# Minibinder substitutions against an HTH arsR-type domain-containing protein

Target, an HTH arsR-type domain-containing protein: MSKQELPLVDAGQACCAPLVCAPLTEAEAGELAPLFKAIGDPVRLRLLSLIACHEGGEACVCDLTDAFELTPPTISHHLKVLKQAGLIDSQRRGTWVYYWLNPGVLERLSAVLGPRALVSA

Starting minibinder: SNLSPKERKRAKKRIAELERQIERIDKRLDKTFAQIQELYKRVEEAKAAGDKKEARELSFLLAIASAIFEKLFDVDEDKEEELKELRRAL

Folding the sequences together gives this model.
């Protein structure tokens, strides 16, 4: 067998291309996958965009319904799917229900798709 | 948490009850939504066929189903709000 006194590739943790960020764990992927399933629909993606872009960061269900040629129950159903996934939250204020993005949800989604800052870096 | 052991036990029991109630209402919402979707399709078909009487009758049923859905949705929202408050207290 050839001489193996100095494995040049095993100097520290550089024997293969280093990670540039921490990959998702199984648990993290399990927590995030339902979020992506919920936004994997054209109507729900547009609803999220409308809510995020509404003045004040909150949208009334009436404004959301008016943006589509869909029935109010259809819009309410999609909003429920988004809320159950944890993407939005809501509160009844008198006659109307208002919706907003949960804090940090956009950051969580973008962290999966783009470069992630290393915690120790 | 400021809850005594007995208060924590009572809150956990109420949480479990709310979770079951929400699950049942969610199933009813799904069923009622499927009915609304079917009624909407039938209204559009009646309009396309020129059957104004059928379209009007189906539209009335659609309005009733929509009202039931919105009422269930509101009850579900209220229960979800209570659930959040109890979980926050623990």
């Amino acid at each position: 067998m050839s001489k193996q006194e100095l494995p040049l590739v095993d100097a520290g943790q550089a024997c293969c291309a280093p990670l540039v960020c921490a990959p998702l764990t199984e648990a993290e992927a399990g927590e995030l996958a339902p979020l992506f399933k919920a936004i994997g629909d054209p109507v729900r993606l547009r609803l999220l965009s409308l809510i995020a872009c509404h003045e004040g960061g909150e949208a009334c269900v009436c404004d959301l319904t008016d943006a589509f040629e869909l029935t109010p129950p259809t819009i309410s159903h999609h909003l429920k799917v988004l809320k159950q996934a944890g993407l939005i939250d809501s509160q009844r204020r008198g006659t109307w229900v208002y919706y907003w993005l949960n804090p940090g949800v956009l950051e969580r989604l973008s962290a999966v798709l783009g470069p992630r800052a290393l915690v120790s870096a | 948490s400021n809850l005594s052991p007995k208060e924590r036990k009572r809150a956990k029991k109420r949480i479990a009850e709310l979770e079951r109630q929400i699950e049942r209402i969610d199933k009813r919402l799904d069923k009622t939504f499927a009915q609304i979707q079917e009624l909407y399709k039938r209204v559009e078909e009646a309009k396309a066929a020129g059957d104004k009487k059928e379209a009007r009758e189906l539209s009335f049923l659609l309005a009733i189903a929509s009202a039931i859905f919105e009422k269930l949705f509101d009850v579900d929202e209220d229960k979800e709000e209570e659930l959040k408050e109890l979980r926050r207290a623990l």

The structures and binding changes reported for each variant are computed predictions, not measurements.

## Gln37Leu

Gln37, in helix 1 of the binder, makes no stable contact with the target. The predicted verdict on Gln37Leu is reduced binding, so the starting design remains the parent sequence. The mutant cannot be placed reliably on the target, and the contacts do not explain the loss.

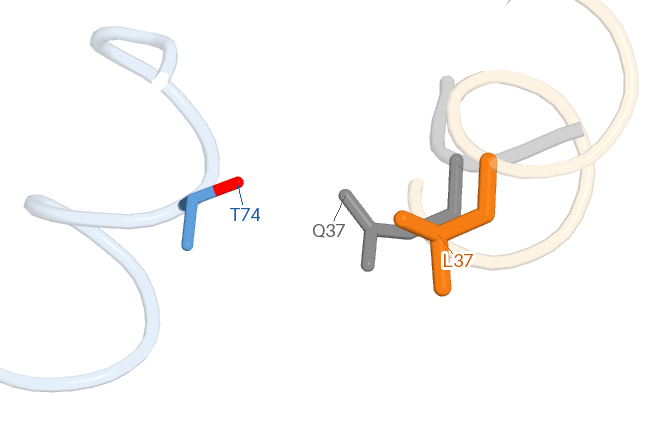
Gln37Leu near target Thr74, with the old side chain in gray, the new one in orange and the target in blue. Here and below, any dashes link polar atoms that lie close in one sampled model; the text follows the consensus of the predictions, so the two can differ.

## Phe33Gln

Binder Phe33, in helix 1, rests against Thr74 and His77 in a target helix. When Phe33Gln is introduced into the parent sequence, predicted binding declines, and Phe33 stays. No dependable binding mode emerges, probably because a flexible amide cannot replace the broad surface of the ring.

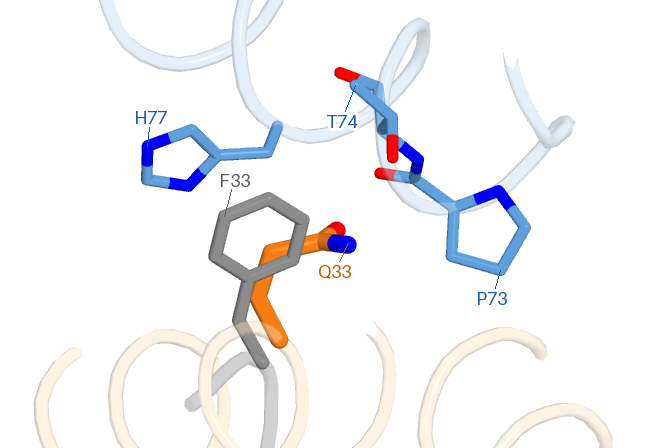
Phe33Gln laid onto the parent's pose, with target Pro73, Thr74 and His77.

## Val43Ile + Asp74Lys

Neither Val43 in binder helix 1 nor Asp74 in helix 2 touches the target consistently. The model indicates that Val43Ile + Asp74Lys weakens the interface, and both substitutions are dropped. The mutant's placement is uncertain. Lysine might be repelled by nearby target Arg92, but the two effects cannot be separated.

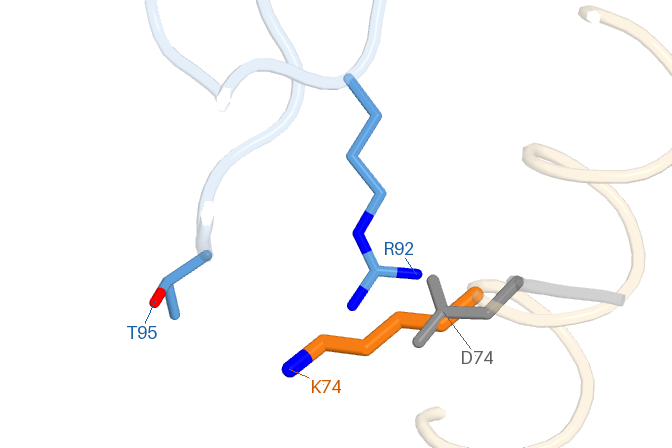
Asp74Lys with target Arg92 and Thr95.

## Tyr40Glu

Tyr40, in binder helix 1, lies against Thr71 in a target loop. Tyr40Glu is predicted to make the binder hold the target far more tightly, and it enters the parent sequence. Glu40 forms a hydrogen bond with Thr71, suggesting that this small hydroxyl-bearing residue is better served by a carboxylate than by a bulky ring.

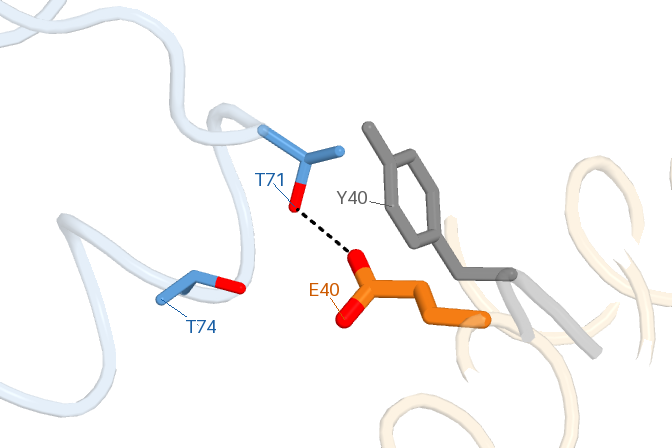
Tyr40Glu with target Thr71 and Thr74.

## Phe33Glu

This substitution puts an acid in place of the binder ring that covers target Thr74 and His77. The resulting mutant is a far looser predicted binder than the parent sequence and is discarded. As with glutamine, no reliable complex forms in the model, which points to lost aromatic packing as the shared cause.

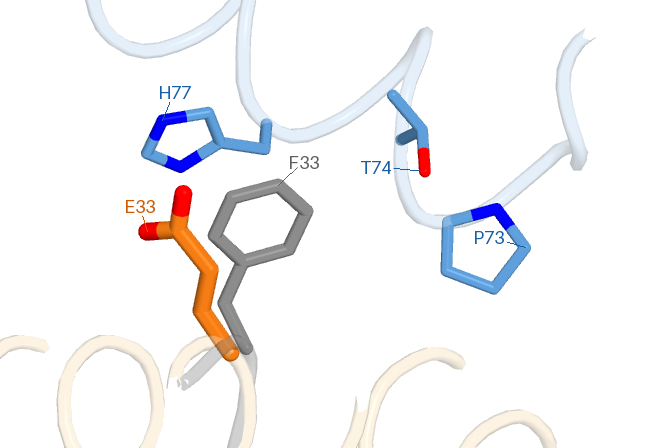
Phe33Glu laid onto the parent's pose, with target Pro73, Thr74 and His77.

## Glu81Asp

Glu81, in binder helix 2, only grazes Ser90 and Gln91 on a target strand. In the prediction, Glu81Asp appears to help binding, and it is carried forward. Asp81 sits against target Gln91 and hydrogen-bonds to the backbone of Arg92, so the shorter side chain probably positions its carboxylate better. Binder Glu70 also gains contact with target Pro72 and a hydrogen bond to Ser76.

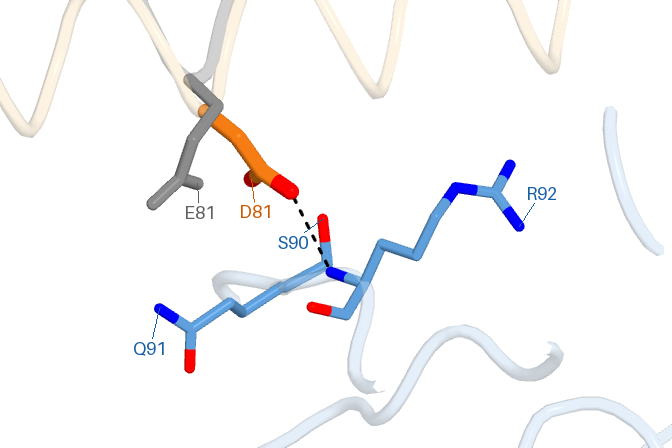
Glu81Asp with target Ser90, Gln91 and Arg92.

## Asp26Glu + Asp81Glu

Asp26, in binder helix 1, lies against target Lys80, forming a salt bridge with it and a hydrogen bond with Gln84. Binder Asp81 engages target Gln91 and the Arg92 backbone. The computed verdict on lengthening both acids is reduced binding, so both aspartates remain.

Glu26 keeps the same interactions, whereas Glu81 again only skims the strand and binder Glu70 loses its hydrogen bond to target Ser76. Undoing Glu81Asp could account for the decline, leaving the effect of Asp26Glu unclear.

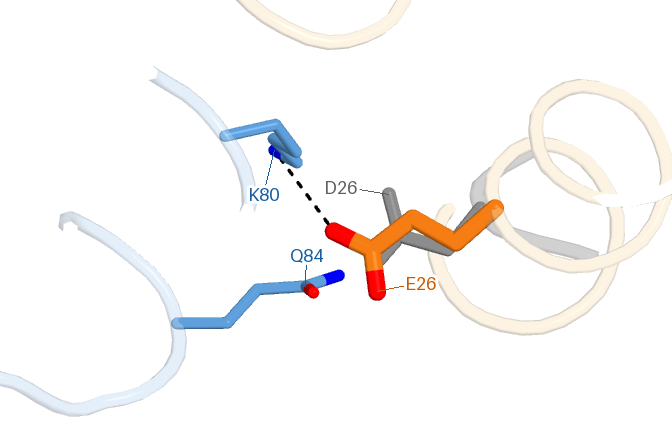
Asp26Glu with target Lys80 and Gln84.

## Asp74His

In the current parent sequence, Asp74 forms a salt bridge with target Arg92. With Asp74His introduced, predicted binding holds about steady, and the parent is retained. His74 packs against Arg92, which may offset the loss of both the salt bridge and binder Glu70's contacts with target Pro72 and Ser76.

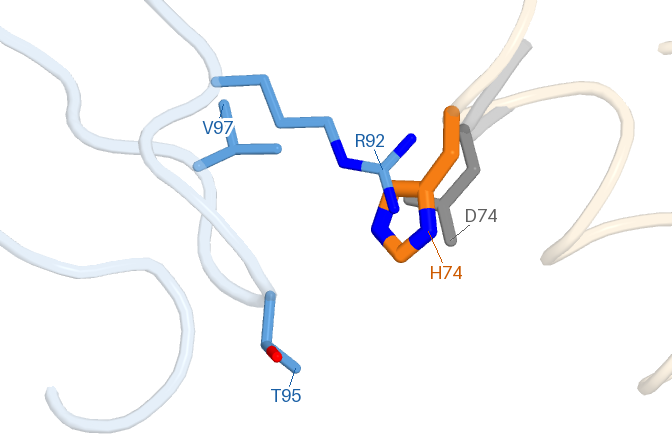
Asp74His with target Arg92, Thr95 and Val97.

## Ser66Phe + Asp78Glu

In binder helix 2, Ser66 brushes target Pro73, while Asp78 lies against target Arg92 and pairs with its charge. According to the model, Ser66Phe + Asp78Glu weakens the interface, and neither is kept.

Phe66 gains packing against target Thr71 and Pro73, but Glu78 nearly disengages from Arg92, and binder Glu70 loses its hold on target Pro72, Pro73 and Ser76. These losses plausibly outweigh the gain, although neither substitution is tested alone.

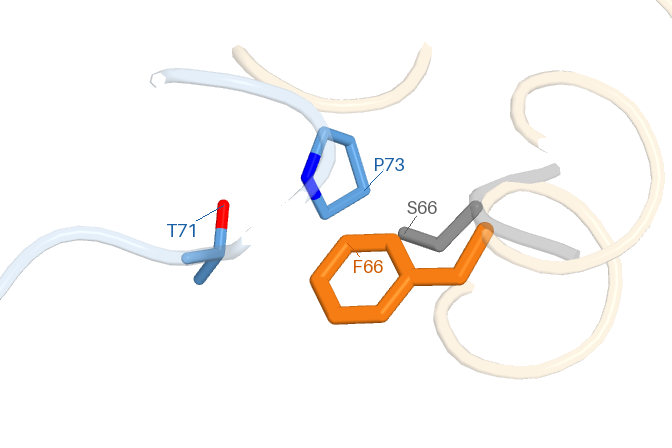
Ser66Phe with target Thr71 and Pro73.

## Glu70His

Glu70, in binder helix 2, runs along Pro72 and Pro73 at the start of a target helix and hydrogen-bonds to Ser76. Glu70His leaves the binder with far weaker predicted binding and is rejected. His70 makes no lasting target contact, although binder Asp74 gains packing against target Arg92. A shorter, stiffer side chain may be unable to follow the surface that glutamate reaches.

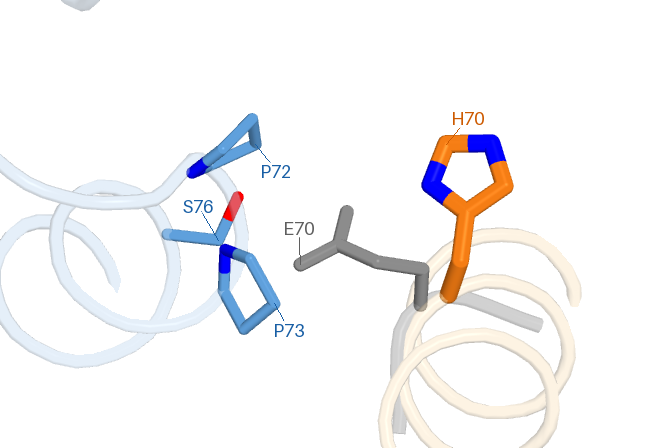
Glu70His with target Pro72, Pro73 and Ser76.

## Phe73Leu

Binder Phe73, in helix 2, presses against target Ser76 and Lys80. The Phe73Leu mutant is expected to bind much more loosely than the parent sequence, which is retained. Leu73 scarcely reaches Ser76, and binder Glu70 loses contact with target Pro72. Leucine is hydrophobic but apparently too small to fill the ring's space.

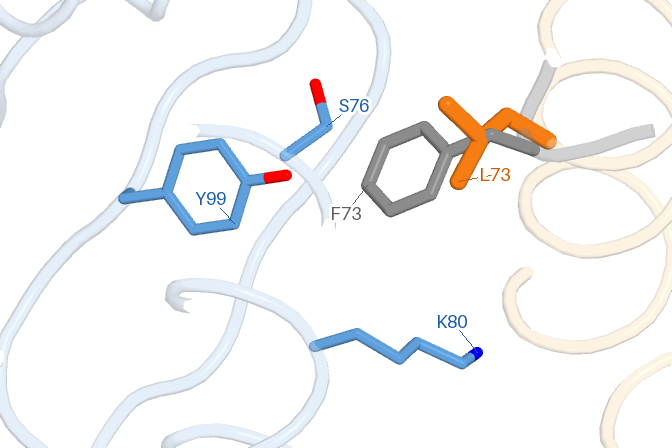
Phe73Leu with target Ser76, Lys80 and Tyr99.

## Glu70Met

Methionine replaces binder Glu70, which contacts target Pro72 and Pro73 and hydrogen-bonds to Ser76. Glu70Met seems to help binding in the model and joins the parent sequence. Met70 packs against all three residues without the hydrogen bond. Together with the histidine result, this suggests that the site rewards a long, flexible chain, preferably a nonpolar one beside the proline rings.

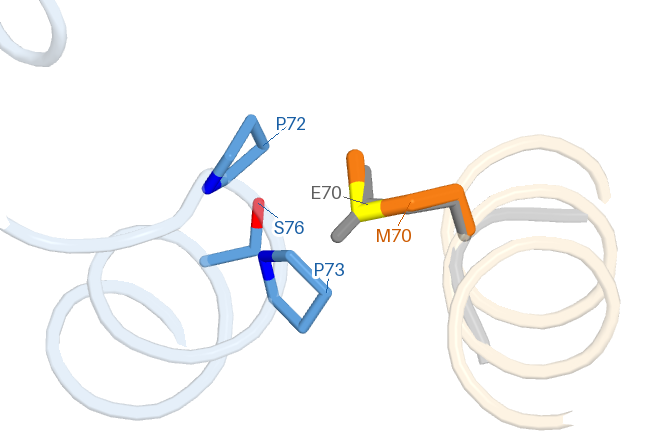
Glu70Met with target Pro72, Pro73 and Ser76.

## Lys12Glu + Glu77Ile

Lys12, in binder helix 1, has no persistent target contact, while Glu77, in helix 2, forms a salt bridge with target Lys83 and a hydrogen bond with Ser90. The predicted verdict on Lys12Glu + Glu77Ile is improved binding, and both are carried forward.

Glu12 remains out of steady contact, and Ile77 exchanges the polar interactions for packing against Val97 on a target strand. An uncharged side chain may suit this nonpolar neighbor, but the gain cannot be assigned to either substitution alone.

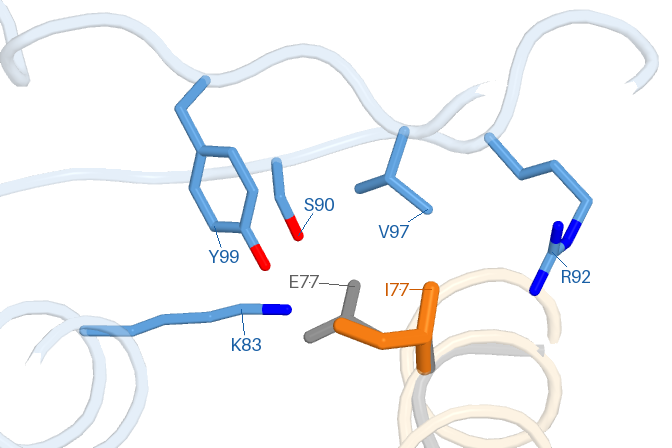
Glu77Ile with target Lys83, Ser90, Arg92, Val97 and Tyr99.

## Ile36Met

Ile36, in binder helix 1, rests on target Pro73. When Ile36Met is introduced, predicted binding is essentially unchanged, so Ile36 stays. Met36 touches the same proline, which suggests that either hydrophobic side chain serves.

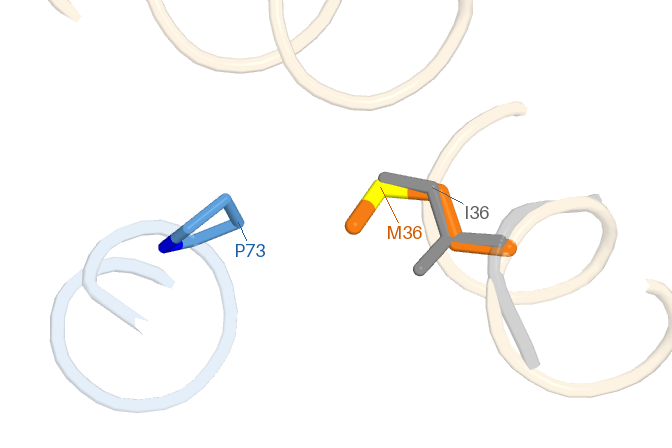
Ile36Met with target Pro73.

## Ile77Gln

Binder Ile77 sits against target Val97. The model indicates that Ile77Gln leaves the interface about as strong as before, and the parent sequence stands. Gln77 keeps the Val97 contact and hydrogen-bonds to target Lys83 and Ser90, while binder Asp81 gains packing against target Gln91. The new hydrogen bonds may only repay the cost of removing water from the amide.

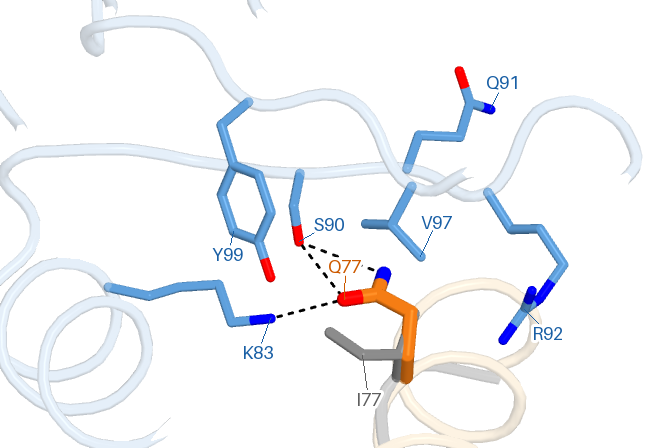
Ile77Gln with target Lys83, Ser90, Gln91, Arg92, Val97 and Tyr99.

## Asp74Trp + Glu80Trp

Asp74 and Glu80, in binder helix 2, form salt bridges with target Arg92 and Lys83, respectively. With tryptophan at both positions, the mutant is a looser predicted binder than the parent sequence and is not kept.

Trp74 spreads over target Arg92, Thr95 and Val97, and Trp80 lies against Lys83. The added surface probably fails to make up for two lost charge pairs. Since histidine is tolerated at binder position 74, losing that salt bridge alone is an unlikely explanation.

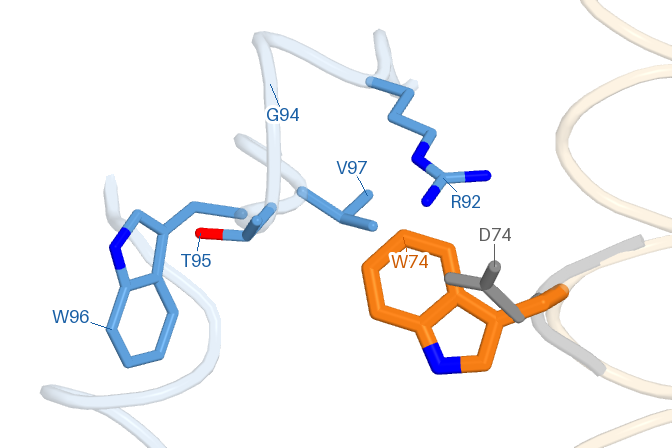
Asp74Trp with target Arg92, Gly94, Thr95, Trp96 and Val97.

## Lys12Glu + Tyr40Glu + Glu70Met + Glu77Ile + Glu81Asp

The best design carries these five substitutions. Its interface is modelled with confidence, and its predicted binding is far better than that of the starting design.

Final minibinder: SNLSPKERKRAEKRIAELERQIERIDKRLDKTFAQIQELEKRVEEAKAAGDKKEARELSFLLAIASAIFMKLFDVDIDKEDELKELRRAL

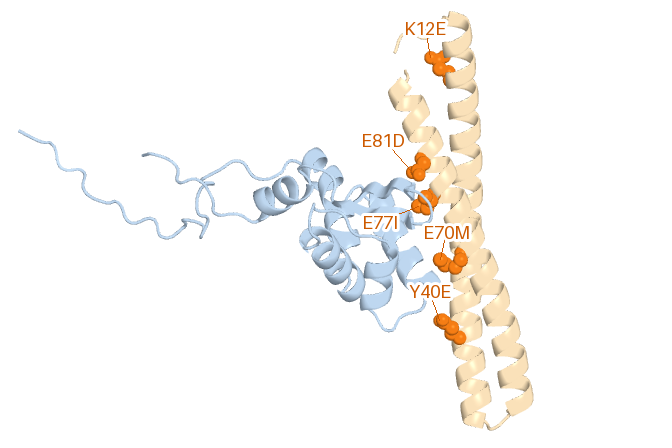
The final complex, with the target in pale blue, the binder in pale orange and side chains that differ from the start as orange spheres.

Along the target helix that begins at Pro72, the predictions favor aromatic rings at binder positions 33 and 73, a flexible nonpolar chain at 70, and isoleucine or methionine at 36. Binder Phe69, never varied, also covers target Pro73 and His77, and binder Asp26 pairs with target Lys80 and Gln84. Glutamate is strongly favored over tyrosine at binder position 40, although its hydrogen bond to target Thr71 is not among the final contacts.

Around the target strands, the favored interface is largely acidic. Binder Asp74 and Asp78 pair with target Arg92, and the short Asp81 reaches that residue's backbone. Binder Glu80 pairs with nearby target Lys83, and binder Lys84 with target Asp89. At binder position 77, isoleucine and glutamine serve about equally against target Val97.

The predictions disfavor glutamine or glutamate at binder position 33, leucine at 37 or 73, and histidine at 70. They also argue, from paired substitutions only, against adding bulky rings while giving up existing salt bridges.